Q: The target is flavin reductase from Krasilnikovia cinnamomea, and the binder is a nanobody.

Target sequence: MTASSPDEHVGQRPTWLCRACAQPWPCPDARRELLQEFQGFTSVLTIYLSAQMCEAIQDFALHHDAPPPNLYQRFLGWVRSPESGEEPSA

Starting design: QVQLQQSGGGLVQAGGSLRLSCAASGRTSSIILMGWFRQAPGKEREFVGGILSSGGRTTYADSVRGRFTISRDDAKATVYLQMNSLKPEDTAVYYCATLDKSFIGSGSGSPFIWGQGTQVTVSS

Folding the sequences together gives this model.
Amino acid sequence: MTASSPDEHVGQRPTWLCRACAQPWPCPDARRELLQEFQGFTSVLTIYLSAQMCEAIQDFALHHDAPPPNLYQRFLGWVRSPESGEEPSA
Amino acid sequence: QVQLQQSGGGLVQAGGSLRLSCAASGRTSSIILMGWFRQAPGKEREFVGGILSSGGRTTYADSVRGRFTISRDDAKATVYLQMNSLKPEDTAVYYCATLDKSFIGSGSGSPFIWGQGTQVTVSS
Repeated sequence: MTASSPDEHVGQRPTWLCRACAQPWPCPDARRELLQEFQGFTSVLTIYLSAQMCEAIQDFALHHDAPPPNLYQRFLGWVRSPESGEEPSA
Repeated sequence: QVQLQQSGGGLVQAGGSLRLSCAASGRTSSIILMGWFRQAPGKEREFVGGILSSGGRTTYADSVRGRFTISRDDAKATVYLQMNSLKPEDTAVYYCATLDKSFIGSGSGSPFIWGQGTQVTVSS
């Protein structure tokens, strides 16, 4: 049985929009959950998110969509500065 | 793929000890990280500690550091949480979870596979 539910903040492929809130994944809730789950293992979280970004780039290329700008900031830029409530910057 | 079976838990007096086990089955060679989490009634789930498969580095939440120890038995694909000097504040449902290589690119929600949970109750 699939563990995912409609209310989980997961990225839907090939669009990489969040299934629960429709924001670009990782959405704010997904970021919070990931930081909590990978507490103490930031380097592993970075590797995981880098793999997700590579999958997203591949999906965008396969569907001939222009990739959104600032994918690095979207997937990785928030990992090292979570405590200030920092907004993703371009 | 990977399934987790938890065991251990129960009721213990403050100051006592318990050992929790989390046995993984299925495609266990792809496991990257095994973690322990807990959730007390009315609270959000919190990280307790974890262990990397490569090199065995462990990390602990500040609230349990020095009292809880994570170890593993690679032959049994099992991770243990030894809980010593237990306090009533440690009362919670404890979950083990694993991060597995096959879920990294899936986008299927939390990248962790979760065990069923086991209750730990510490009486004062």

How does the nanobody sit on the target?

A: It gathers around the target's stretch from Glu37 to Phe41. Binder Leu33, Phe47, Leu52, Arg57 and Thr59 surround target Phe41, while framework Arg45 forms a salt bridge with target Glu37. From the binder's CDR3 loop, Leu99, Pro111 and Phe112 all lie against target Phe38. Numbering is sequential along each chain, with no antibody scheme. Every structure and outcome here is a computed prediction, not a laboratory measurement.

Q: What does Leu99→Met do in the binder's CDR3?

A: Predicted binding stays about the same. Methionine keeps the contact with target Phe38 and reaches Tyr48, and binder Arg57 gains a hydrogen bond to the backbone of target Gly40. These additions bring no clear benefit, so the starting design stays.

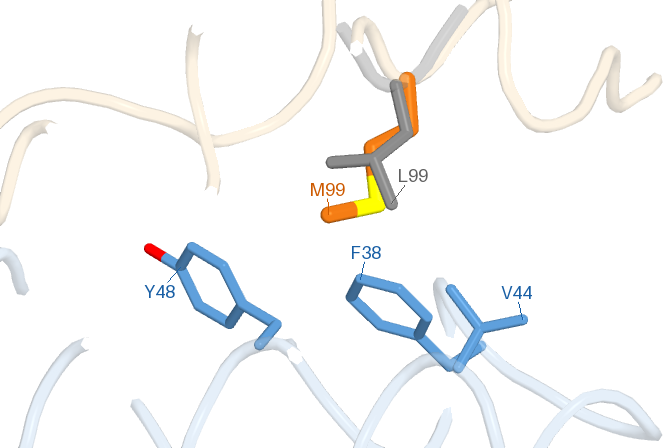
Leu99→Met beside target Phe38, Val44 and Tyr48, with the old side chain gray, the new one orange and target residues blue. Dashes in these pictures mark polar contacts in a single prediction; only those that persist from model to model count as bonds in the text.

Q: And Gly105→Val, further along that loop?

A: The modelled interaction is essentially unchanged, and glycine is retained. Its backbone hydrogen bond to target Arg13 disappears and valine finds no lasting partner, but binder Phe103 settles against target Tyr48, which may compensate.

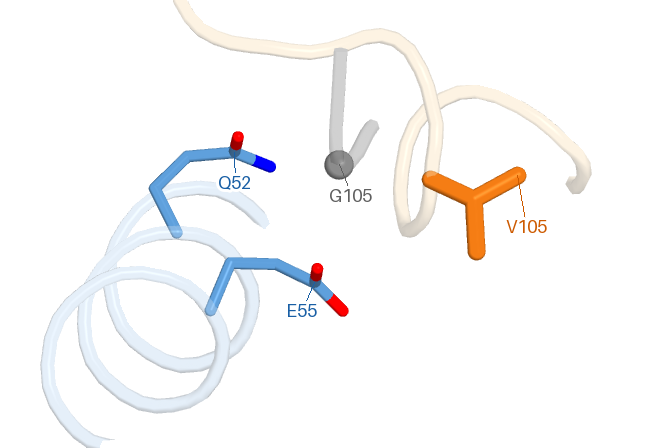
Gly105→Val with target Gln52 and Glu55.

Q: What about Ile32→Trp + Ile104→Gly?

A: This design is predicted to bind worse and is dropped. Beforehand, Ile32 in CDR1 grazes target Val44 and Ile104 rests on target Ala51; afterwards, the nanobody cannot be placed reliably. Either the added bulk or the lost side chain could be responsible.

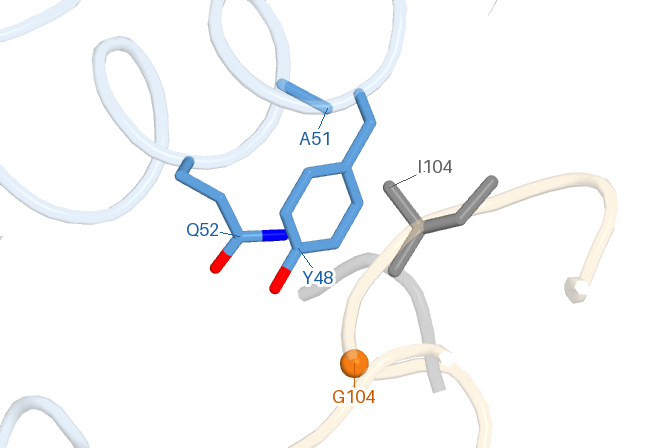
Ile104→Gly with target Tyr48, Ala51 and Gln52.

Q: How does Leu99→Phe fare?

A: The modelled interaction gets stronger, making this the best design so far. Where leucine meets only target Phe38, phenylalanine also reaches Val44 and Tyr48. Its broad, rigid ring probably fills this hydrophobic, aromatic patch better than leucine or flexible methionine does.

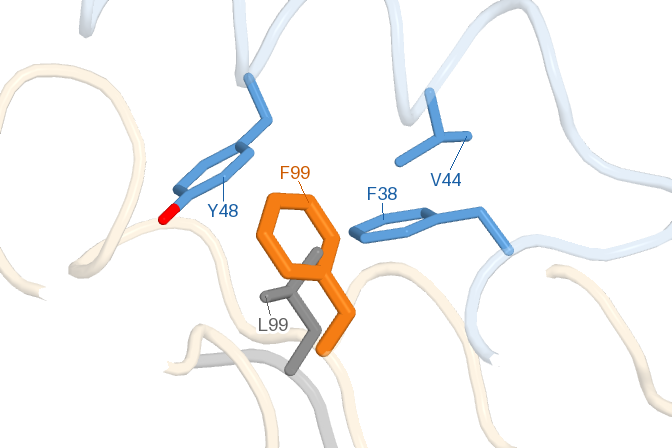
Leu99→Phe with target Phe38, Val44 and Tyr48.

Q: With Phe99 in place, what does Gly50→Thr do in CDR2?

A: It weakens predicted binding, so Gly50 stays. Glycine sits just at the edge of target Phe41, and with threonine no dependable pose emerges. There may be little room for a side chain here.

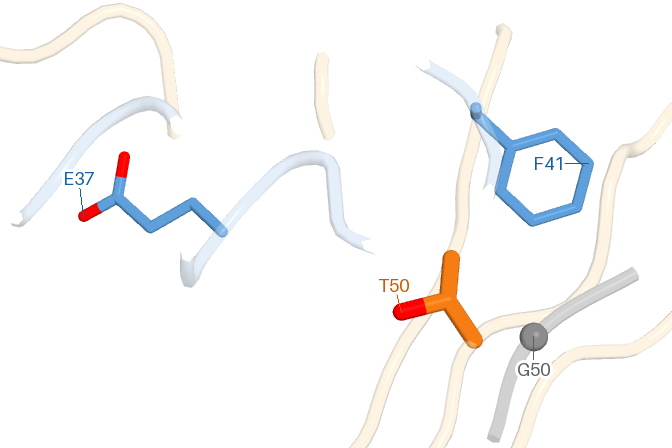
Gly50→Thr with target Glu37 and Phe41.

Q: What comes of Phe103→Arg + Gly107→Thr in CDR3?

A: The pair is predicted to bind better, and both mutations are carried forward. Position 107 trades a backbone hydrogen bond to target Gln52 for packing against target Arg13, while position 103 only brushes target Tyr48 with either side chain. The new packing may help, but neither mutation can be credited alone.

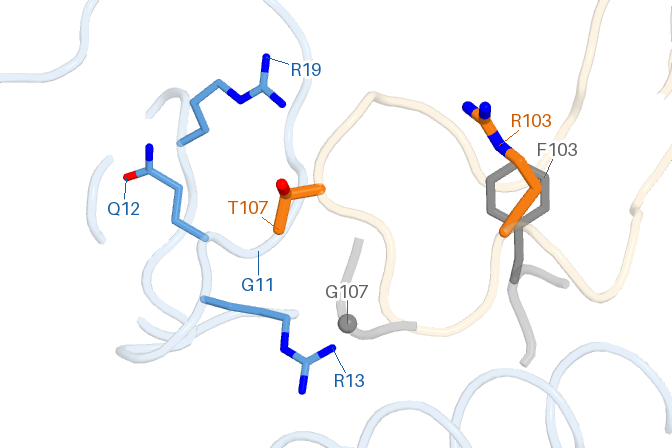
Phe103→Arg + Gly107→Thr with target Gly11, Gln12, Arg13 and Arg19.

Q: And Leu52→Ser + Pro111→Tyr?

A: The modelled interaction gets far weaker, and the pair is discarded. In the best design so far, Leu52 leans on target Phe41 and Pro111 nestles among target Leu34, Phe38 and Tyr48. The variant has no trustworthy pose. Serine may give up hydrophobic contact, and tyrosine may crowd a site suited to compact proline.

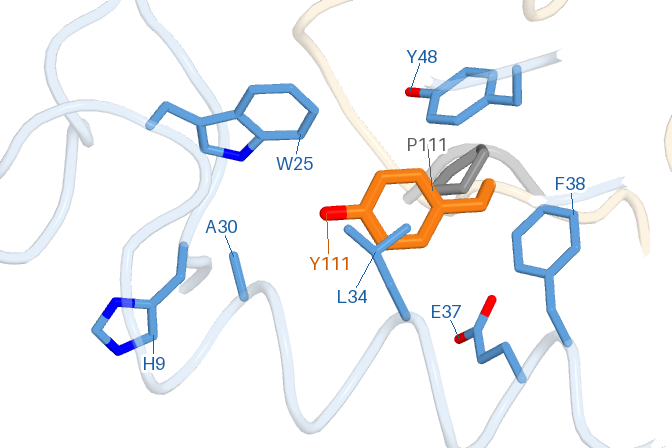
Pro111→Tyr with target residues including Leu34, Glu37, Phe38 and Tyr48.

Q: What happens with the reversal Phe99→Leu?

A: It is predicted to bind worse, so Phe99 remains. Leucine holds target Phe38 but lets go of Val44 and Tyr48. Binder Leu33 picks up target Val44, while binder Pro111 loses target Leu34. This supports the idea that the ring matters because it spans the patch.

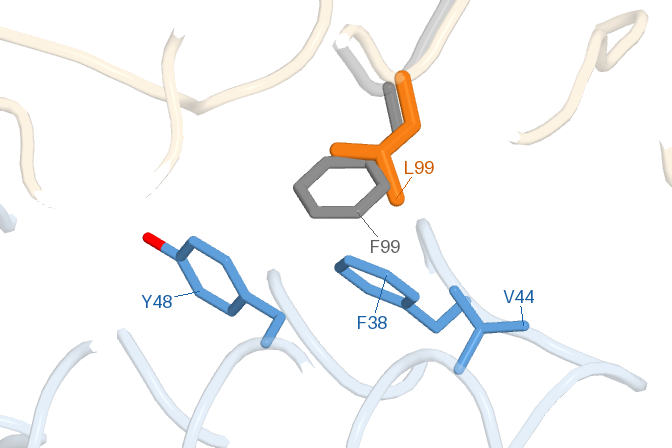
Phe99→Leu with target Phe38, Val44 and Tyr48.

Q: What does Ser108→Gln do in CDR3?

A: It makes little difference to predicted binding and is not kept. Neither side chain has a consistent target contact. Binder Ile104 gains a backbone hydrogen bond to target Gln52, without evident benefit.

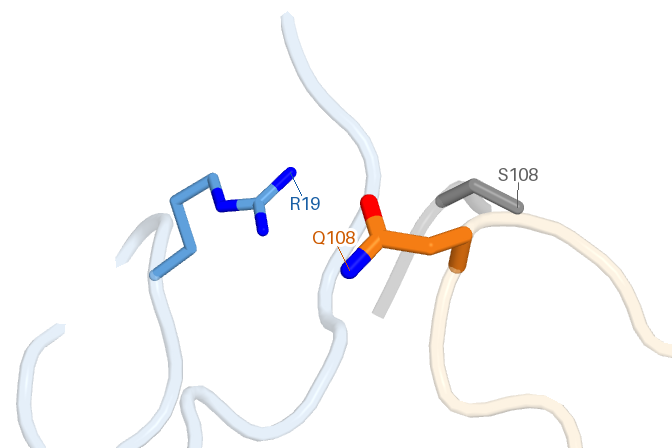
Ser108→Gln with target Arg19.

Q: And a positive charge there, Ser108→Arg?

A: The prediction is again level, leaving serine in place. Arginine also finds no stable partner, and the same bond appears between binder Ile104 and target Gln52. Position 108 seems to contribute little to the interface.

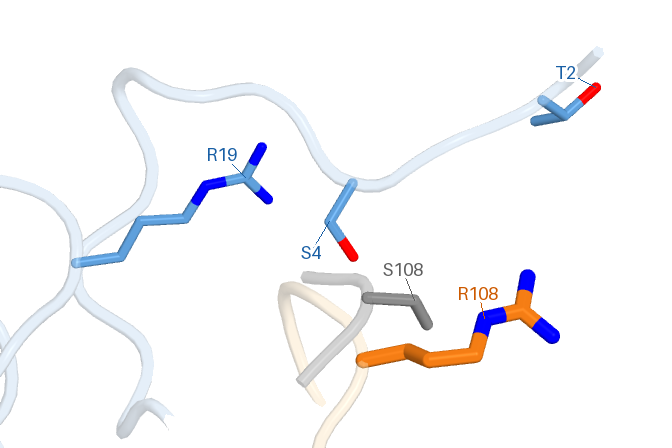
Ser108→Arg with target Thr2, Ser4 and Arg19.

Q: How about Arg57→Lys in CDR2?

A: The design is expected to bind about as well, and Arg57 stays. Arginine hydrogen-bonds to the backbone of target Gly40 and lies against Phe41, whereas lysine only skims both. The contacts alone do not explain why that loss costs so little.

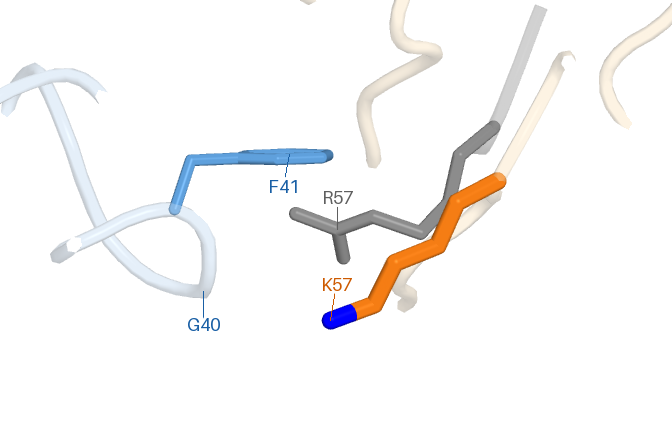
Arg57→Lys with target Gly40 and Phe41.

Q: What follows from Thr107→Gly + Phe112→Leu?

A: Modelled binding holds steady, and neither mutation is adopted. Position 107 goes from packing against target Arg13 to faint contact with Arg13 and Gln52. Leu112 preserves the contacts with target Glu37 and Phe38, and binder Leu33 now reaches that Phe38 too. This suggests that position 112 can manage without an aromatic ring.

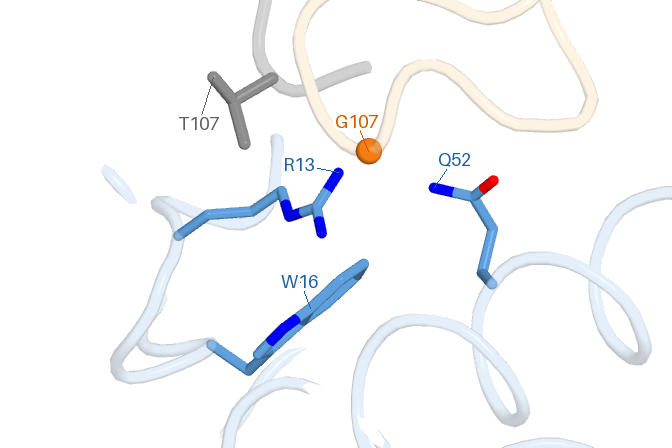
Thr107→Gly with target Arg13, Trp16 and Gln52.

Q: And Phe99→Gln + Ser106→Leu?

A: Predicted binding is far worse, so both are set aside. Phe99 normally spans target Phe38, Val44 and Tyr48, while Ser106 hardly meets target Gln52; the variant cannot be positioned with confidence. A polar amide in the hydrophobic patch is the likelier cause, though Leu106 may contribute.

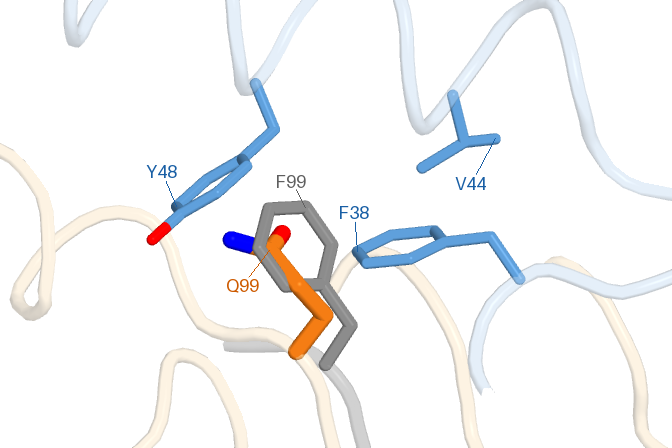
Phe99→Gln with target Phe38, Val44 and Tyr48.

Q: What does Gly50→Pro do?

A: It makes the modelled interaction much weaker and is rejected. Glycine's light touch on target Phe41 gives way to an uncertain pose. Since threonine also does poorly, the position may need glycine's small size or backbone freedom, and proline could also distort the nanobody's strand.

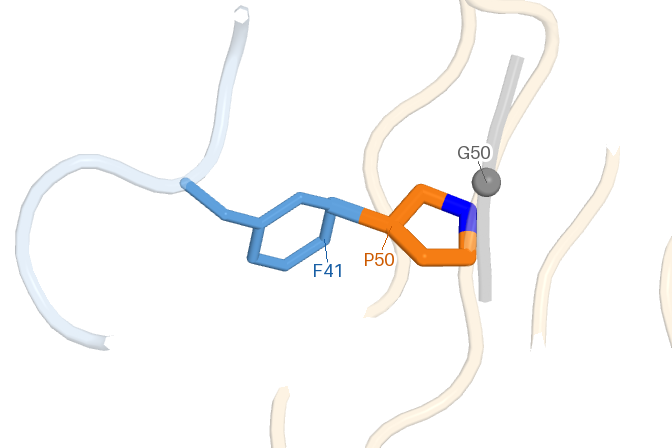
Gly50→Pro with target Phe41.

Q: How does Phe99→Ala fare?

A: This design is predicted to bind far worse, and phenylalanine stays. The contacts with target Phe38, Val44 and Tyr48 all fall away at this position, presumably because a methyl group cannot reach them. As a lone mutation, it points directly to the importance of this side chain.

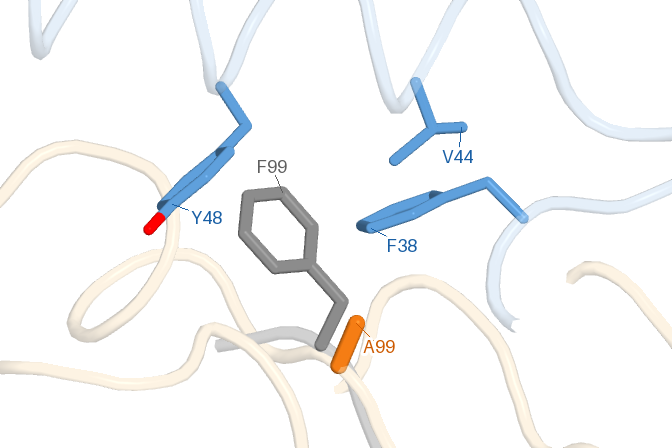
Phe99→Ala with target Phe38, Val44 and Tyr48.

Q: What about Ser110→Gly in CDR3?

A: The modelled interaction gets stronger, and this becomes the best design so far. Serine's hydrogen bond to target Glu37 is replaced by a backbone hydrogen bond to target Glu8. Binder Leu33 also gains contact with target Phe38, and binder Ile104 a backbone hydrogen bond to target Gln52. Glycine may let the loop settle more comfortably.

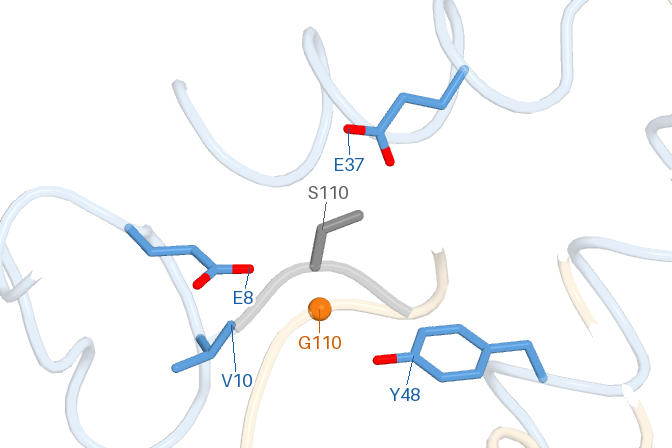
Ser110→Gly with target Glu8, Val10, Glu37 and Tyr48.

Q: Building on that, what does Ile51→Thr do in CDR2?

A: Predicted binding hardly moves, so Ile51 is retained. Both residues have only marginal contact with target Phe41, which may be why the added polarity matters little.

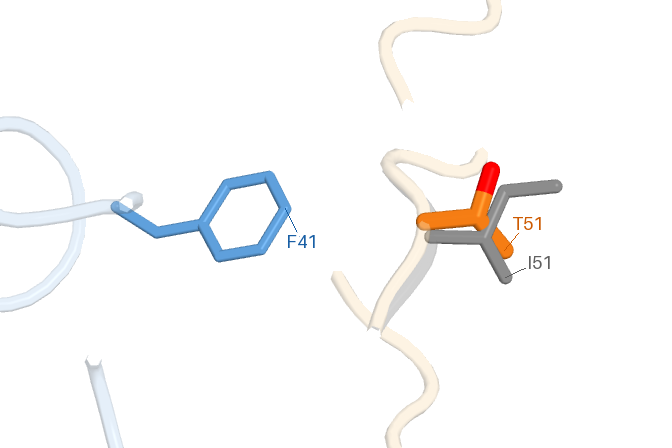
Ile51→Thr with target Phe41.

Q: And Phe112→Asp?

A: The design is expected to bind far worse and is dropped. Phenylalanine lies against target Glu37 and Phe38, but aspartate yields no reliable pose. It probably both removes hydrophobic packing and repels that glutamate, problems that the earlier leucine avoids.

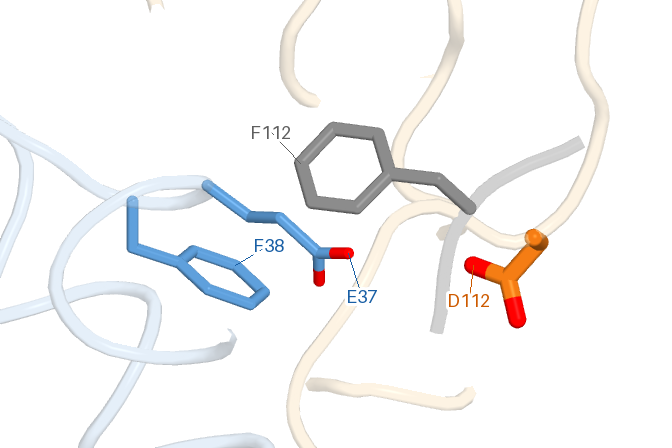
Phe112→Asp with target Glu37 and Phe38.

Q: What comes of Gly109→His in CDR3?

A: There is no appreciable change in modelled binding, and glycine stays. Histidine keeps the glancing contacts with target Glu8, Val10 and Tyr48 and adds an equally faint one with Ser4. There appears to be room here, but little for it to grip.

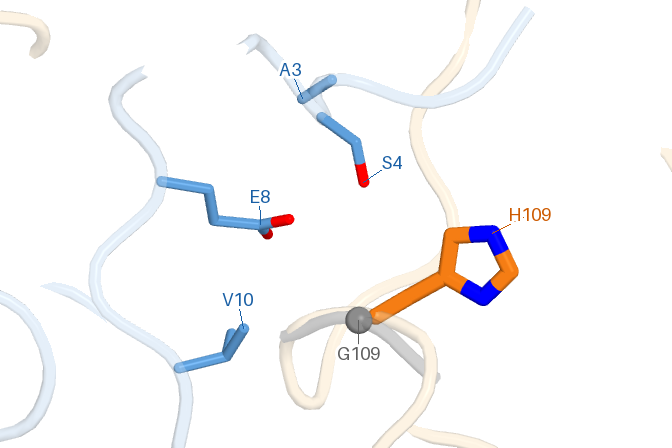
Gly109→His with target Ala3, Ser4, Glu8 and Val10.

Q: Which design is best overall?

A: It carries Leu99→Phe + Phe103→Arg + Gly107→Thr + Ser110→Gly. It is predicted to bind far better than the starting design, with moderate confidence in the modelled interface.

Final design: QVQLQQSGGGLVQAGGSLRLSCAASGRTSSIILMGWFRQAPGKEREFVGGILSSGGRTTYADSVRGRFTISRDDAKATVYLQMNSLKPEDTAVYYCATFDKSRIGSTSGGPFIWGQGTQVTVSS

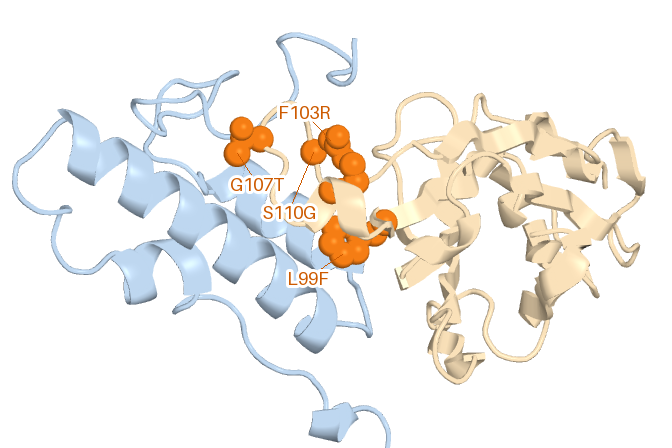
The whole final complex, with the target pale blue, the binder pale orange and side chains that differ from the start as orange spheres.

Q: What does this target want from a binder?

A: The predictions favor hydrophobic cover for target Phe38, Val44 and Tyr48. At binder position 99, phenylalanine does this best among the residues tried. Nearby, they favor keeping compact Pro111 and a hydrophobic residue at 112, where leucine appears tolerable. Binder Leu33, Leu52, Arg57 and Thr59 enclose target Phe41, and framework Arg45 and Glu44 form salt bridges with target Glu37 and Arg32 respectively, though those bridges are not probed by mutation.

They also favor glycine at binder positions 50 and 110, and Arg103 with Thr107 as a pair, the threonine ending up against target Arg13, Trp16 and Glu55. Binder positions 51, 57, 105, 108 and 109 accept the substitutions tried without gain. The things to avoid are a tiny or, probably, polar residue at 99, a negative charge at 112, and threonine or proline at 50. Trp32 with Gly104 and Ser52 with Tyr111 are also disfavored, though only as pairs.